# Refining a minibinder against the copper chaperone PCu(A)C

The starting design is a 63-residue minibinder with two strands and two helices, modelled against the copper chaperone PCu(A)C from Pseudomonadota. All structures and binding outcomes here come from computation, not experiment.

Target sequence: MLRKVLTAALMAMSVNLPTLAADADQIDVLNPHVRAVPPTAAASAAFMVLNNRGDATALIGAQADVAAVTELHTHIHDQGIMRMRPVKRIPIPAHGKVELKPGGYHIMLIKLKKPLNPGNQVHLTLTFQDGSTKQLSIPVKMIHTGMKHHPMGQPMAH

Starting binder: QEPEASYTFTDANGKKQTFRMSERVFRVIEENLAKLSPEEQEKVRAEILETFFPGAGIKLVLQ

Predicted starting complex, target first:
Amino acid sequence: MLRKVLTAALMAMSVNLPTLAADADQIDVLNPHVRAVPPTAAASAAFMVLNNRGDATALIGAQADVAAVTELHTHIHDQGIMRMRPVKRIPIPAHGKVELKPGGYHIMLIKLKKPLNPGNQVHLTLTFQDGSTKQLSIPVKMIHTGMKHHPMGQPMAH
Amino acid sequence: QEPEASYTFTDANGKKQTFRMSERVFRVIEENLAKLSPEEQEKVRAEILETFFPGAGIKLVLQ
């Protein structure tokens, strides 16, 4: 009798007080890094895995101390054309993850204010769907490239 | 939908590769590159494109 009453009381107390954790508090940021680029480069990117322990959310913004502008981008591969486009959000599934990687979703860093040398730290603020934020100090890394090159084509606008 | 711009290159197999982005981003990249020597422009452009379009086979080696 006494154990059943105590169990009922505990359940009643817990039902009345759901504490909604902020989206940012439920996100683990794994292997975050920024690609090193020459000091005269205008742009780079941040990459990471966003692991979500909570309900579905999205990354809706980012700000970096090293860039005047940050944008969220996705990639589309259509009939031999590789296209990147800005997006307003990157969905993060409930109890799942999304990868921000070269050739996929990424955080674009635009109008870089200072050099991005390997071992430097970038202060990056992520904003999630509920407006909550996560602040990171993430390393700049050199990405190894051993592939052969071809002559540069003509850049085109329109 | 924003206006777009393209980079077009020929890979090792003779295949044309096209990379598209917003004209706004393209302009930021190219306006900064214009401050450099032609050789430095090619090197820096290749590094930027590899950042966004990895595995395209475009890696500039200065000649």

The binder's second strand pairs with a target strand, Thr18 and Arg20 making backbone hydrogen bonds along target Met82 and Met84. The first helix crosses target Met108 and Ile110, and the second runs past target Arg35. At its end, binder Phe52 sits among target Ala43, Ser44, Ala45, Met84, His106 and Met108. This design is the initial running best. Below, residues belong to the binder unless marked as the target's.

## Round 1

The substitutions p.Ala12Lys and p.Phe52Leu give a design predicted to bind more weakly. Leu52 still reaches target Met84 and Met108 but loses target Ala43, Ser44, Ala45 and His106. Loop position 12 has no lasting contact in either form, so the likelier cause is that leucine fills less space than the aromatic ring. The starting design stays.

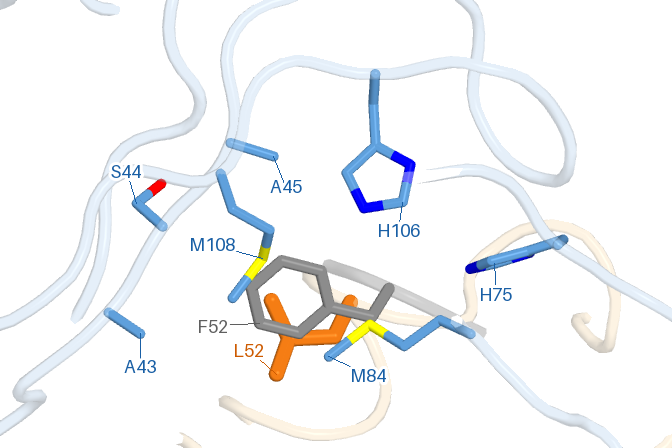
The p.Phe52Leu site near target Ala45, Met84, His106 and Met108, with the old side chain gray, the new one orange and target residues blue. These views use one predicted model apiece and draw its polar contacts as dashes; the description keeps to bonds found in a majority of the models.

## Round 2

Combining p.Gln1Glu with p.Pro54Gln brings a predicted loss, and neither is kept. Pro54, in the loop after the second helix, rests against target Pro102 and Gly103, whereas Gln54 only grazes target Arg35. Glu1 brushes target Arg85, and the binder shifts. Proline's compact, rigid ring may suit the facing target loop better than a flexible amide.

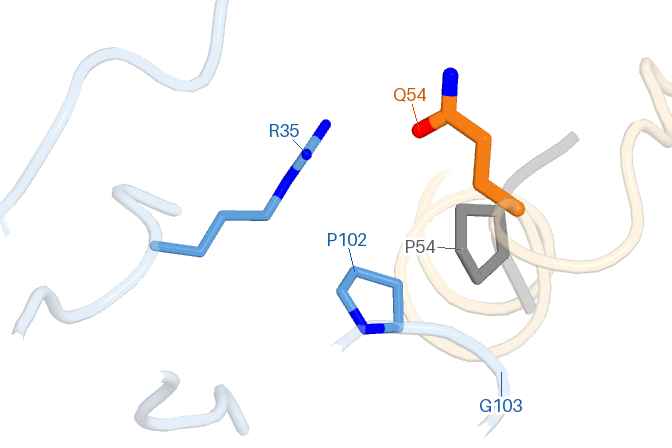
The p.Pro54Gln site with target Arg35, Pro102 and Gly103.

## Round 3

With p.Gln1Glu, p.Arg24Lys, p.Phe52Tyr and p.Gly57Glu, the design is predicted to bind much more weakly. Lys24 preserves the salt bridge to target Glu71, and the new glutamates hardly meet the target. Tyr52 hydrogen-bonds to the backbone of target Ser44, but the binder moves and Glu47 loses its salt bridge to target Arg35. The added hydroxyl may be hard to accommodate, although its effect is not isolated. The set is discarded.

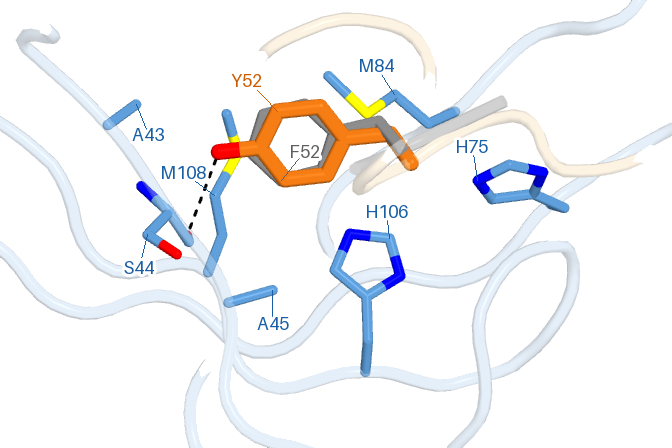
The p.Phe52Tyr site among target Ser44, Ala45, Met84, His106 and Met108.

## Round 4

The set p.Ala5Ser, p.Arg24Pro, p.Val25Met and p.Glu47Trp makes the design far less likely to bind, by the model, and is dropped. No reliable placement emerges, so the new contacts are unknown. The substitutions remove the charges that pair Arg24 with target Glu71 and Glu47 with target Arg35, and proline might also disturb the first helix.

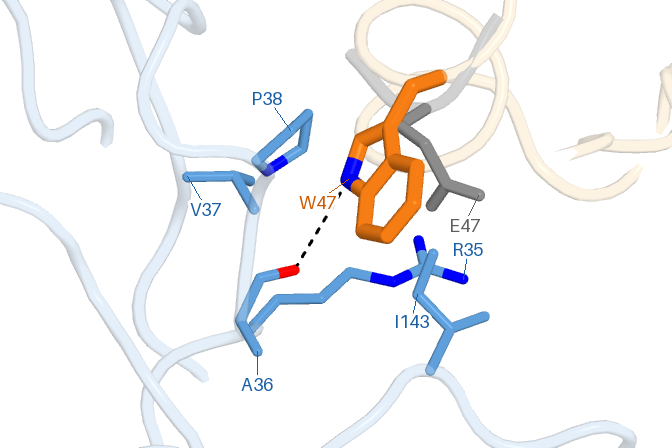
The p.Glu47Trp site near target Arg35, Val37 and Pro38.

## Round 5

The pair p.Tyr7Lys and p.Arg20Ala is predicted to be tolerated, without displacing the running best. Position 7 stays off the interface. Ala20 gives up contact with target Ile81 and removes a positive charge near target Arg83, while keeping the backbone bonds to target Met82 and Met84. Strand pairing uses main-chain atoms, which probably explains why a short side chain suffices.

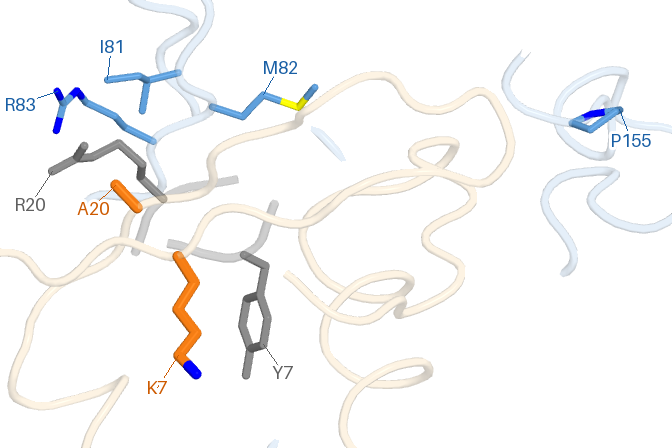
The p.Arg20Ala and p.Tyr7Lys sites with target Ile81, Met82 and Arg83.

## Round 6

With p.Tyr7Trp and p.Thr51Val, the design is predicted to bind more tightly and becomes the running best. In the second helix, Val51 forfeits threonine's hydrogen bond to target Arg35 but stays against that residue and newly meets target Phe47. Exchanging a hydroxyl for a methyl group plausibly suits this aromatic neighbour.

As the binder resettles, Ile29 reaches target Ala43, and Asn32 and Phe52 bond to the backbones of target Thr40 and Gly103, respectively. Glu47 loses its salt bridge to target Arg35, so that pairing appears dispensable. Trp7 makes no persistent contact, though an indirect contribution remains possible.

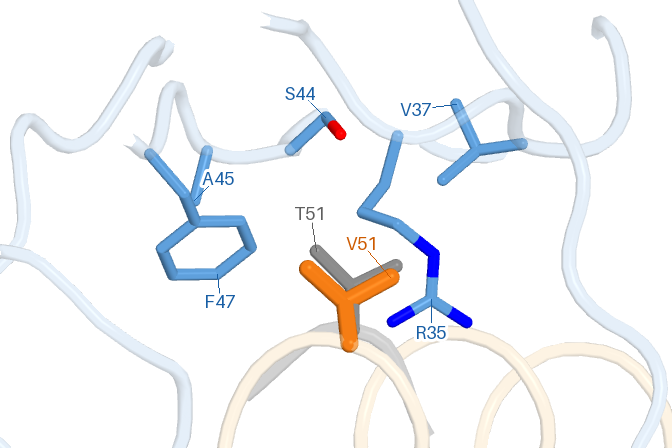
The p.Thr51Val site with target Arg35, Ser44, Ala45 and Phe47.

## Round 7

Introducing p.Val28Ile and p.Asn32Gly into the first helix leaves predicted binding about the same. Ile28 lies against target Ile110 and Lys111, as valine does. Gly32 loses the hydrogen bond to target Thr40 and the contact with target Ala42, so these either contribute little or are offset by isoleucine. The round 6 design stays.

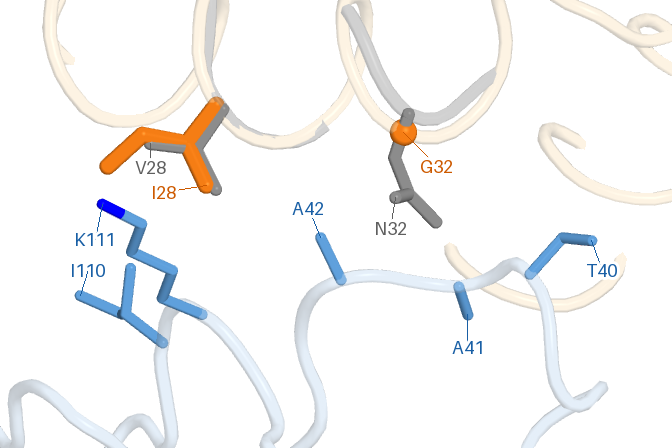
The p.Val28Ile and p.Asn32Gly sites with target Thr40, Ala42, Ile110 and Lys111.

## Round 8

Together, p.Thr18Phe, p.Val51Asn, p.Phe52Tyr and p.Val61Ala are predicted to be severely damaging and are rejected. The model cannot place this variant with confidence. Positions 51 and 52 both gain polar groups where the running best offers hydrocarbon to target Phe47, Met84 and Met108. That is a plausible cost, but the other substitutions may share the blame.

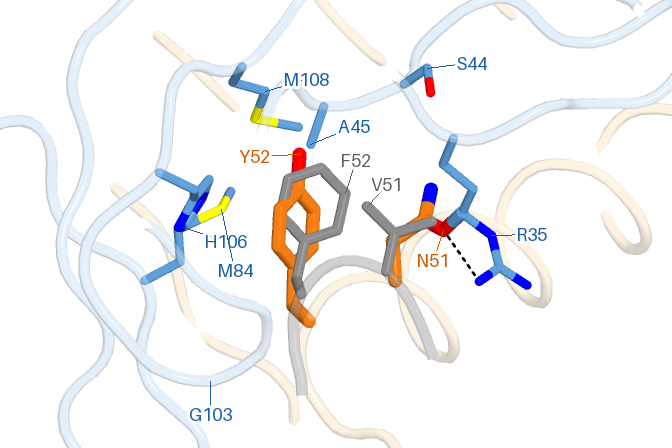
The p.Phe52Tyr and p.Val51Asn sites near target Arg35, Ser44, Met84 and Met108.

## Round 9

A design carrying p.Asn32Thr, p.Val44Tyr, p.Pro54Glu and p.Ile58Thr shows a large predicted loss. Thr32 lacks the bond to target Thr40, Tyr44 meets target Pro38 instead of Ala41, and Glu54 leaves target Pro102. Position 58 remains out of contact. Ile29 and Ile48 also lose their contacts as the binder shifts, suggesting a poorer fit around the target loop containing Ala41. Nothing is carried forward.

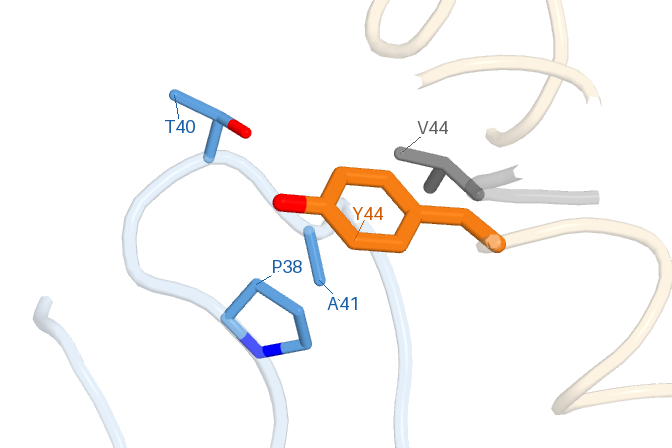
The p.Val44Tyr site beside target Pro38, Thr40 and Ala41.

## Round 10

After p.Glu4Tyr, p.Thr18Phe, p.Phe52Asn and p.Phe53Asn, the design is much less likely to bind, by the model. Its position on the target is uncertain. Small, polar asparagines probably cannot replace the rings that cover target Met82, Met84 and Met108, and Tyr4 cannot reproduce glutamate's salt bridges to target Arg83 and Arg85. The running best is unchanged.

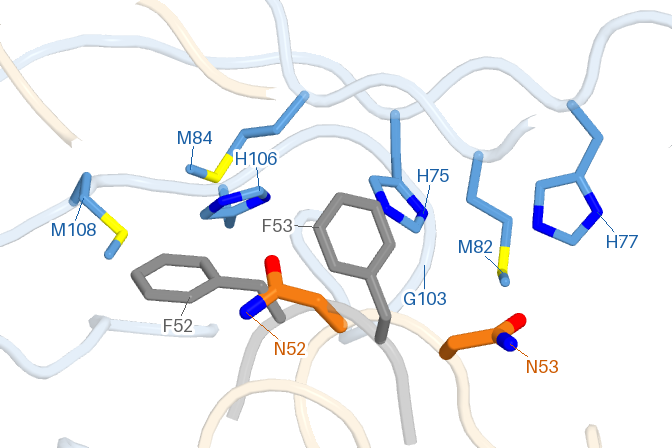
The p.Phe52Asn and p.Phe53Asn sites with target His75, Met82, Met84 and Met108.

## Round 11

The combination of p.Arg20Trp, p.Met21Trp, p.Glu47Tyr and p.Leu62Gly is predicted to bind more weakly and is set aside. The tryptophans retain the second strand's contacts, Tyr47 adds a hydrogen bond to the backbone of target Ala36 and touches target Val37 and Met147, and Gly62 skims target Pro155. However, the binder shifts and Val51 parts from target Phe47. That separation may outweigh the additions, but the contacts do not settle the cause.

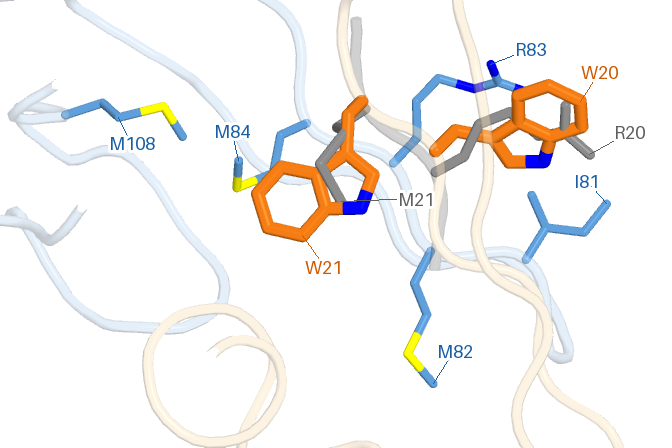
The p.Arg20Trp and p.Met21Trp sites with target Met82, Arg83 and Met84.

## Round 12

The substitutions p.Glu4Asn, p.Leu33Arg, p.Phe52Tyr and p.Lys59Leu produce a steep predicted loss and are not retained. No dependable complex is available to inspect. Asn4 removes the charge facing target Arg83 and Arg85. Tyr52 again accompanies a large loss, now with different partners, which strengthens the suspicion that its hydroxyl fits poorly.

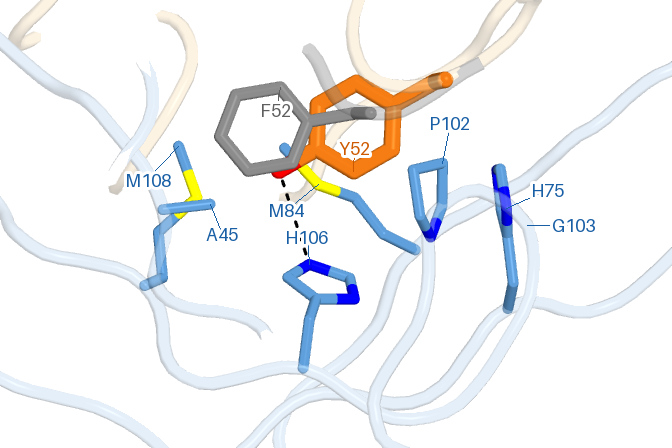
The p.Phe52Tyr site near target His75, Met84, Gly103 and His106.

## Round 13

Applying p.Phe19Asp, p.Arg24Glu, p.Leu33Phe and p.Ala56Leu is predicted to be highly damaging, so the running best stands. The model finds no convincing arrangement, leaving only the former contacts as clues. Asp19 puts a charge where a ring lay against target Met82, and Glu24 could repel target Glu71, the former partner of arginine.

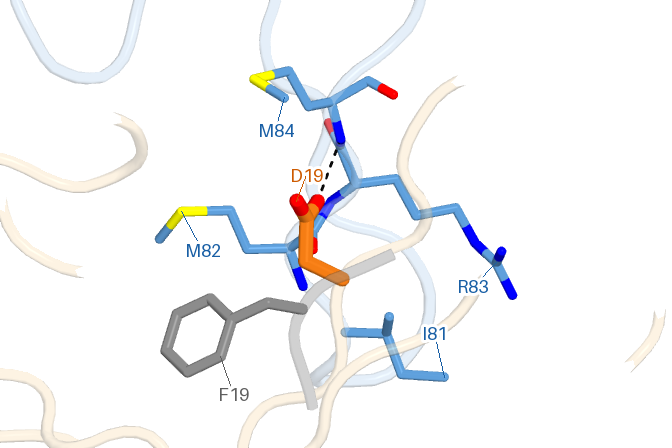
The p.Phe19Asp site alongside target Ile81, Met82, Arg83 and Met84.

## Round 14

In the second strand, p.Arg20Ala and p.Ser22Pro are predicted to be tolerated but are not adopted in this round. Ala20 again preserves the backbone pairing. Pro22 lightly touches target Met84 and Pro86, while Val51 loses contact with target Ser44. Such modest changes fit an essentially unchanged prediction.

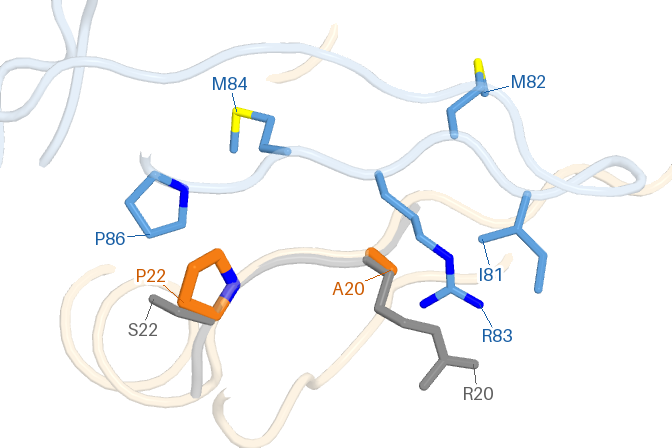
The p.Arg20Ala and p.Ser22Pro sites with target Arg83, Met84 and Pro86.

## Round 15

When p.Arg20Ala and p.Ser22Pro are joined by p.Leu33Ile and p.Phe53Tyr, the set is predicted to be advantageous, and all four enter the running best. Ile33, in the first helix, settles against target Thr40, which leucine only brushes. Loop residue Tyr53 keeps its contact with target Met82, gives up target Met84 and hydrogen-bonds to target His75, whose ring is a suitable partner for a hydroxyl.

Phe19 and Phe52 also close against target His75, while Met21 and Val25 leave target Met84 and Met108, respectively. Comparison with round 14 points to Ile33, Tyr53 or both as the source of the predicted gain, without separating them.

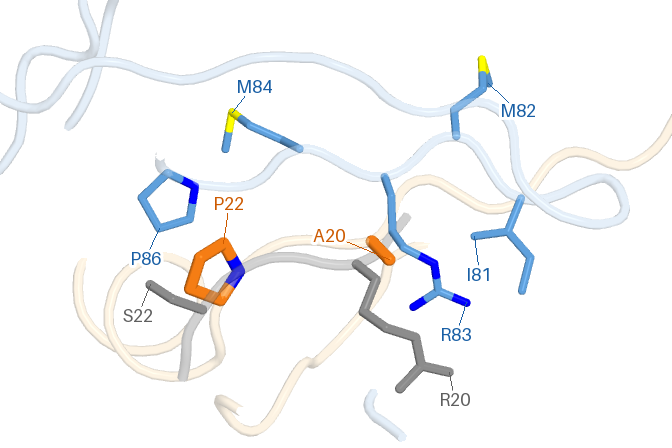
The p.Arg20Ala and p.Ser22Pro sites along target Met82, Arg83, Met84 and Pro86.

## Round 16

With p.Glu4Lys, p.Val28Lys, p.Arg45Glu and p.Lys59Ala, the design is far less likely to bind, by the model, and is discarded. Its placement is unresolved, but repulsion is a reasonable guess. Lys4 would face target Arg83 and Arg85, and Lys28 would bring a positive charge to target Ile110 and Lys111. Positions 45 and 59 have no stable contacts to lose.

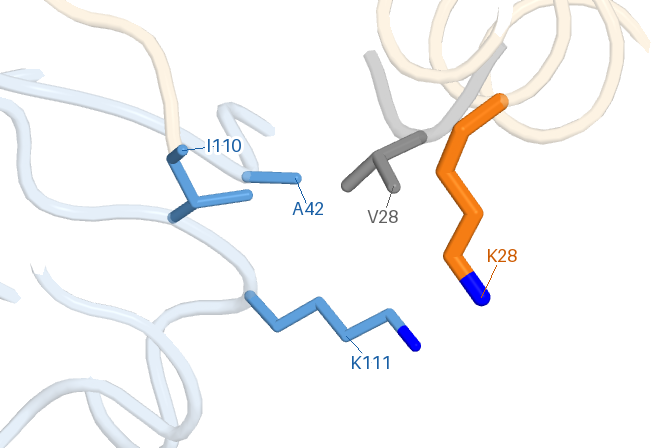
The p.Val28Lys variant laid onto the earlier design's pose, near target Ala42, Ile110 and Lys111.

## Round 17

The variant with p.Ser6Thr, p.Leu36Ala, p.Glu50Trp and p.Val51Phe is predicted to bind much more weakly. Thr6 stays off the interface, Ala36 still meets target Thr40, and Trp50 leans on target Thr145. Phe51 adds target Ala45 to valine's contacts, but the binder moves, separating Phe19 from target His75 and Ile48 from target Ala41. The larger rings may wedge the second helix out of position. The round 15 design stays.

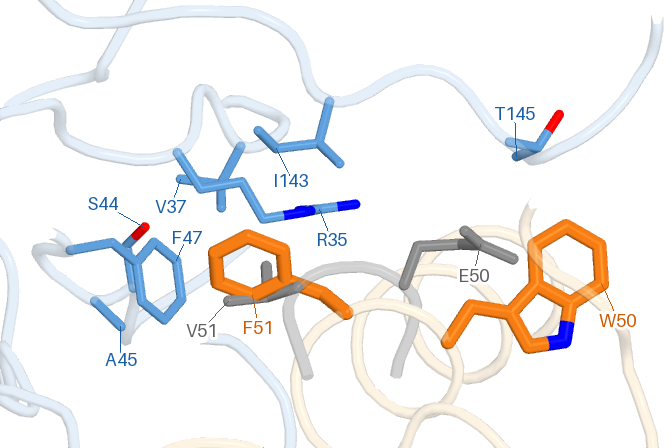
The p.Val51Phe and p.Glu50Trp sites with target Arg35, Ala45, Phe47 and Thr145.

## Round 18

The conservative pair p.Val28Ile and p.Lys43Arg is predicted to be tolerated, with no clear gain, and is not kept. Ile28 retains the contacts with target Ile110 and Lys111, and position 43 has no sustained contact in either form. As in round 7, the extra carbon at position 28 seems to fit without helping.

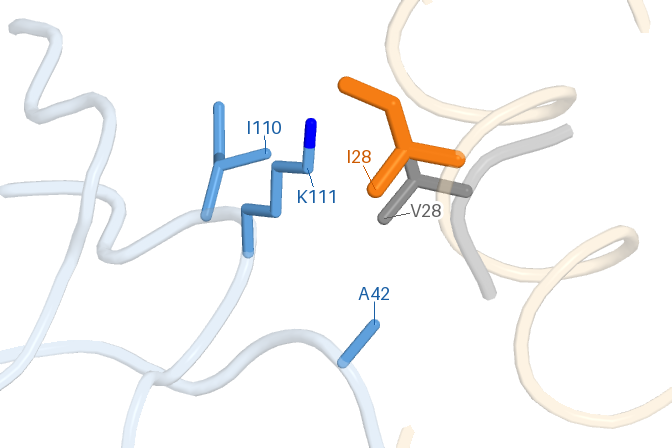
The p.Val28Ile site with target Ala42, Ile110 and Lys111.

## The resulting design

The overall best is the round 15 design, predicted to bind far more tightly than the start. It carries p.Tyr7Trp, p.Arg20Ala, p.Ser22Pro, p.Leu33Ile, p.Thr51Val and p.Phe53Tyr, and its interface is modelled with confidence.

Final binder: QEPEASWTFTDANGKKQTFAMPERVFRVIEENIAKLSPEEQEKVRAEILEVFYPGAGIKLVLQ

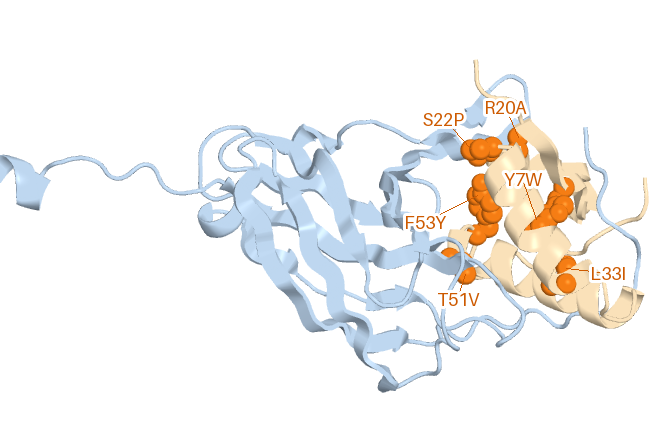
The whole final complex, with the target pale blue, the binder pale orange and side chains that differ from the start as orange spheres.

## What this target wants from a binder

The predictions favor backbone pairing from binder positions 18 and 20 to target Met82 and Met84, beside a closely fitted hydrophobic cluster. Alanine is enough at position 20. The favored cluster has phenylalanine at 19 and 52 against the target's methionines, a compact valine at 51 beside target Phe47, tyrosine at 53 bonding to target His75, and proline at 54 against target Pro102. Around it, the preferred designs keep Glu4 opposite target Arg83 and Arg85, Arg24 opposite target Glu71, valine or isoleucine at 28, and isoleucine at 33.

The predictions disfavor leucine, tyrosine or asparagine at 52, asparagine or phenylalanine at 51, replacement of Pro54, charges at 19 or 28, and charge reversal at 4 or 24. Each of these preferences is inferred from substitutions made in combination. Taken together, they suggest that a close fit serves this surface better than added bulk.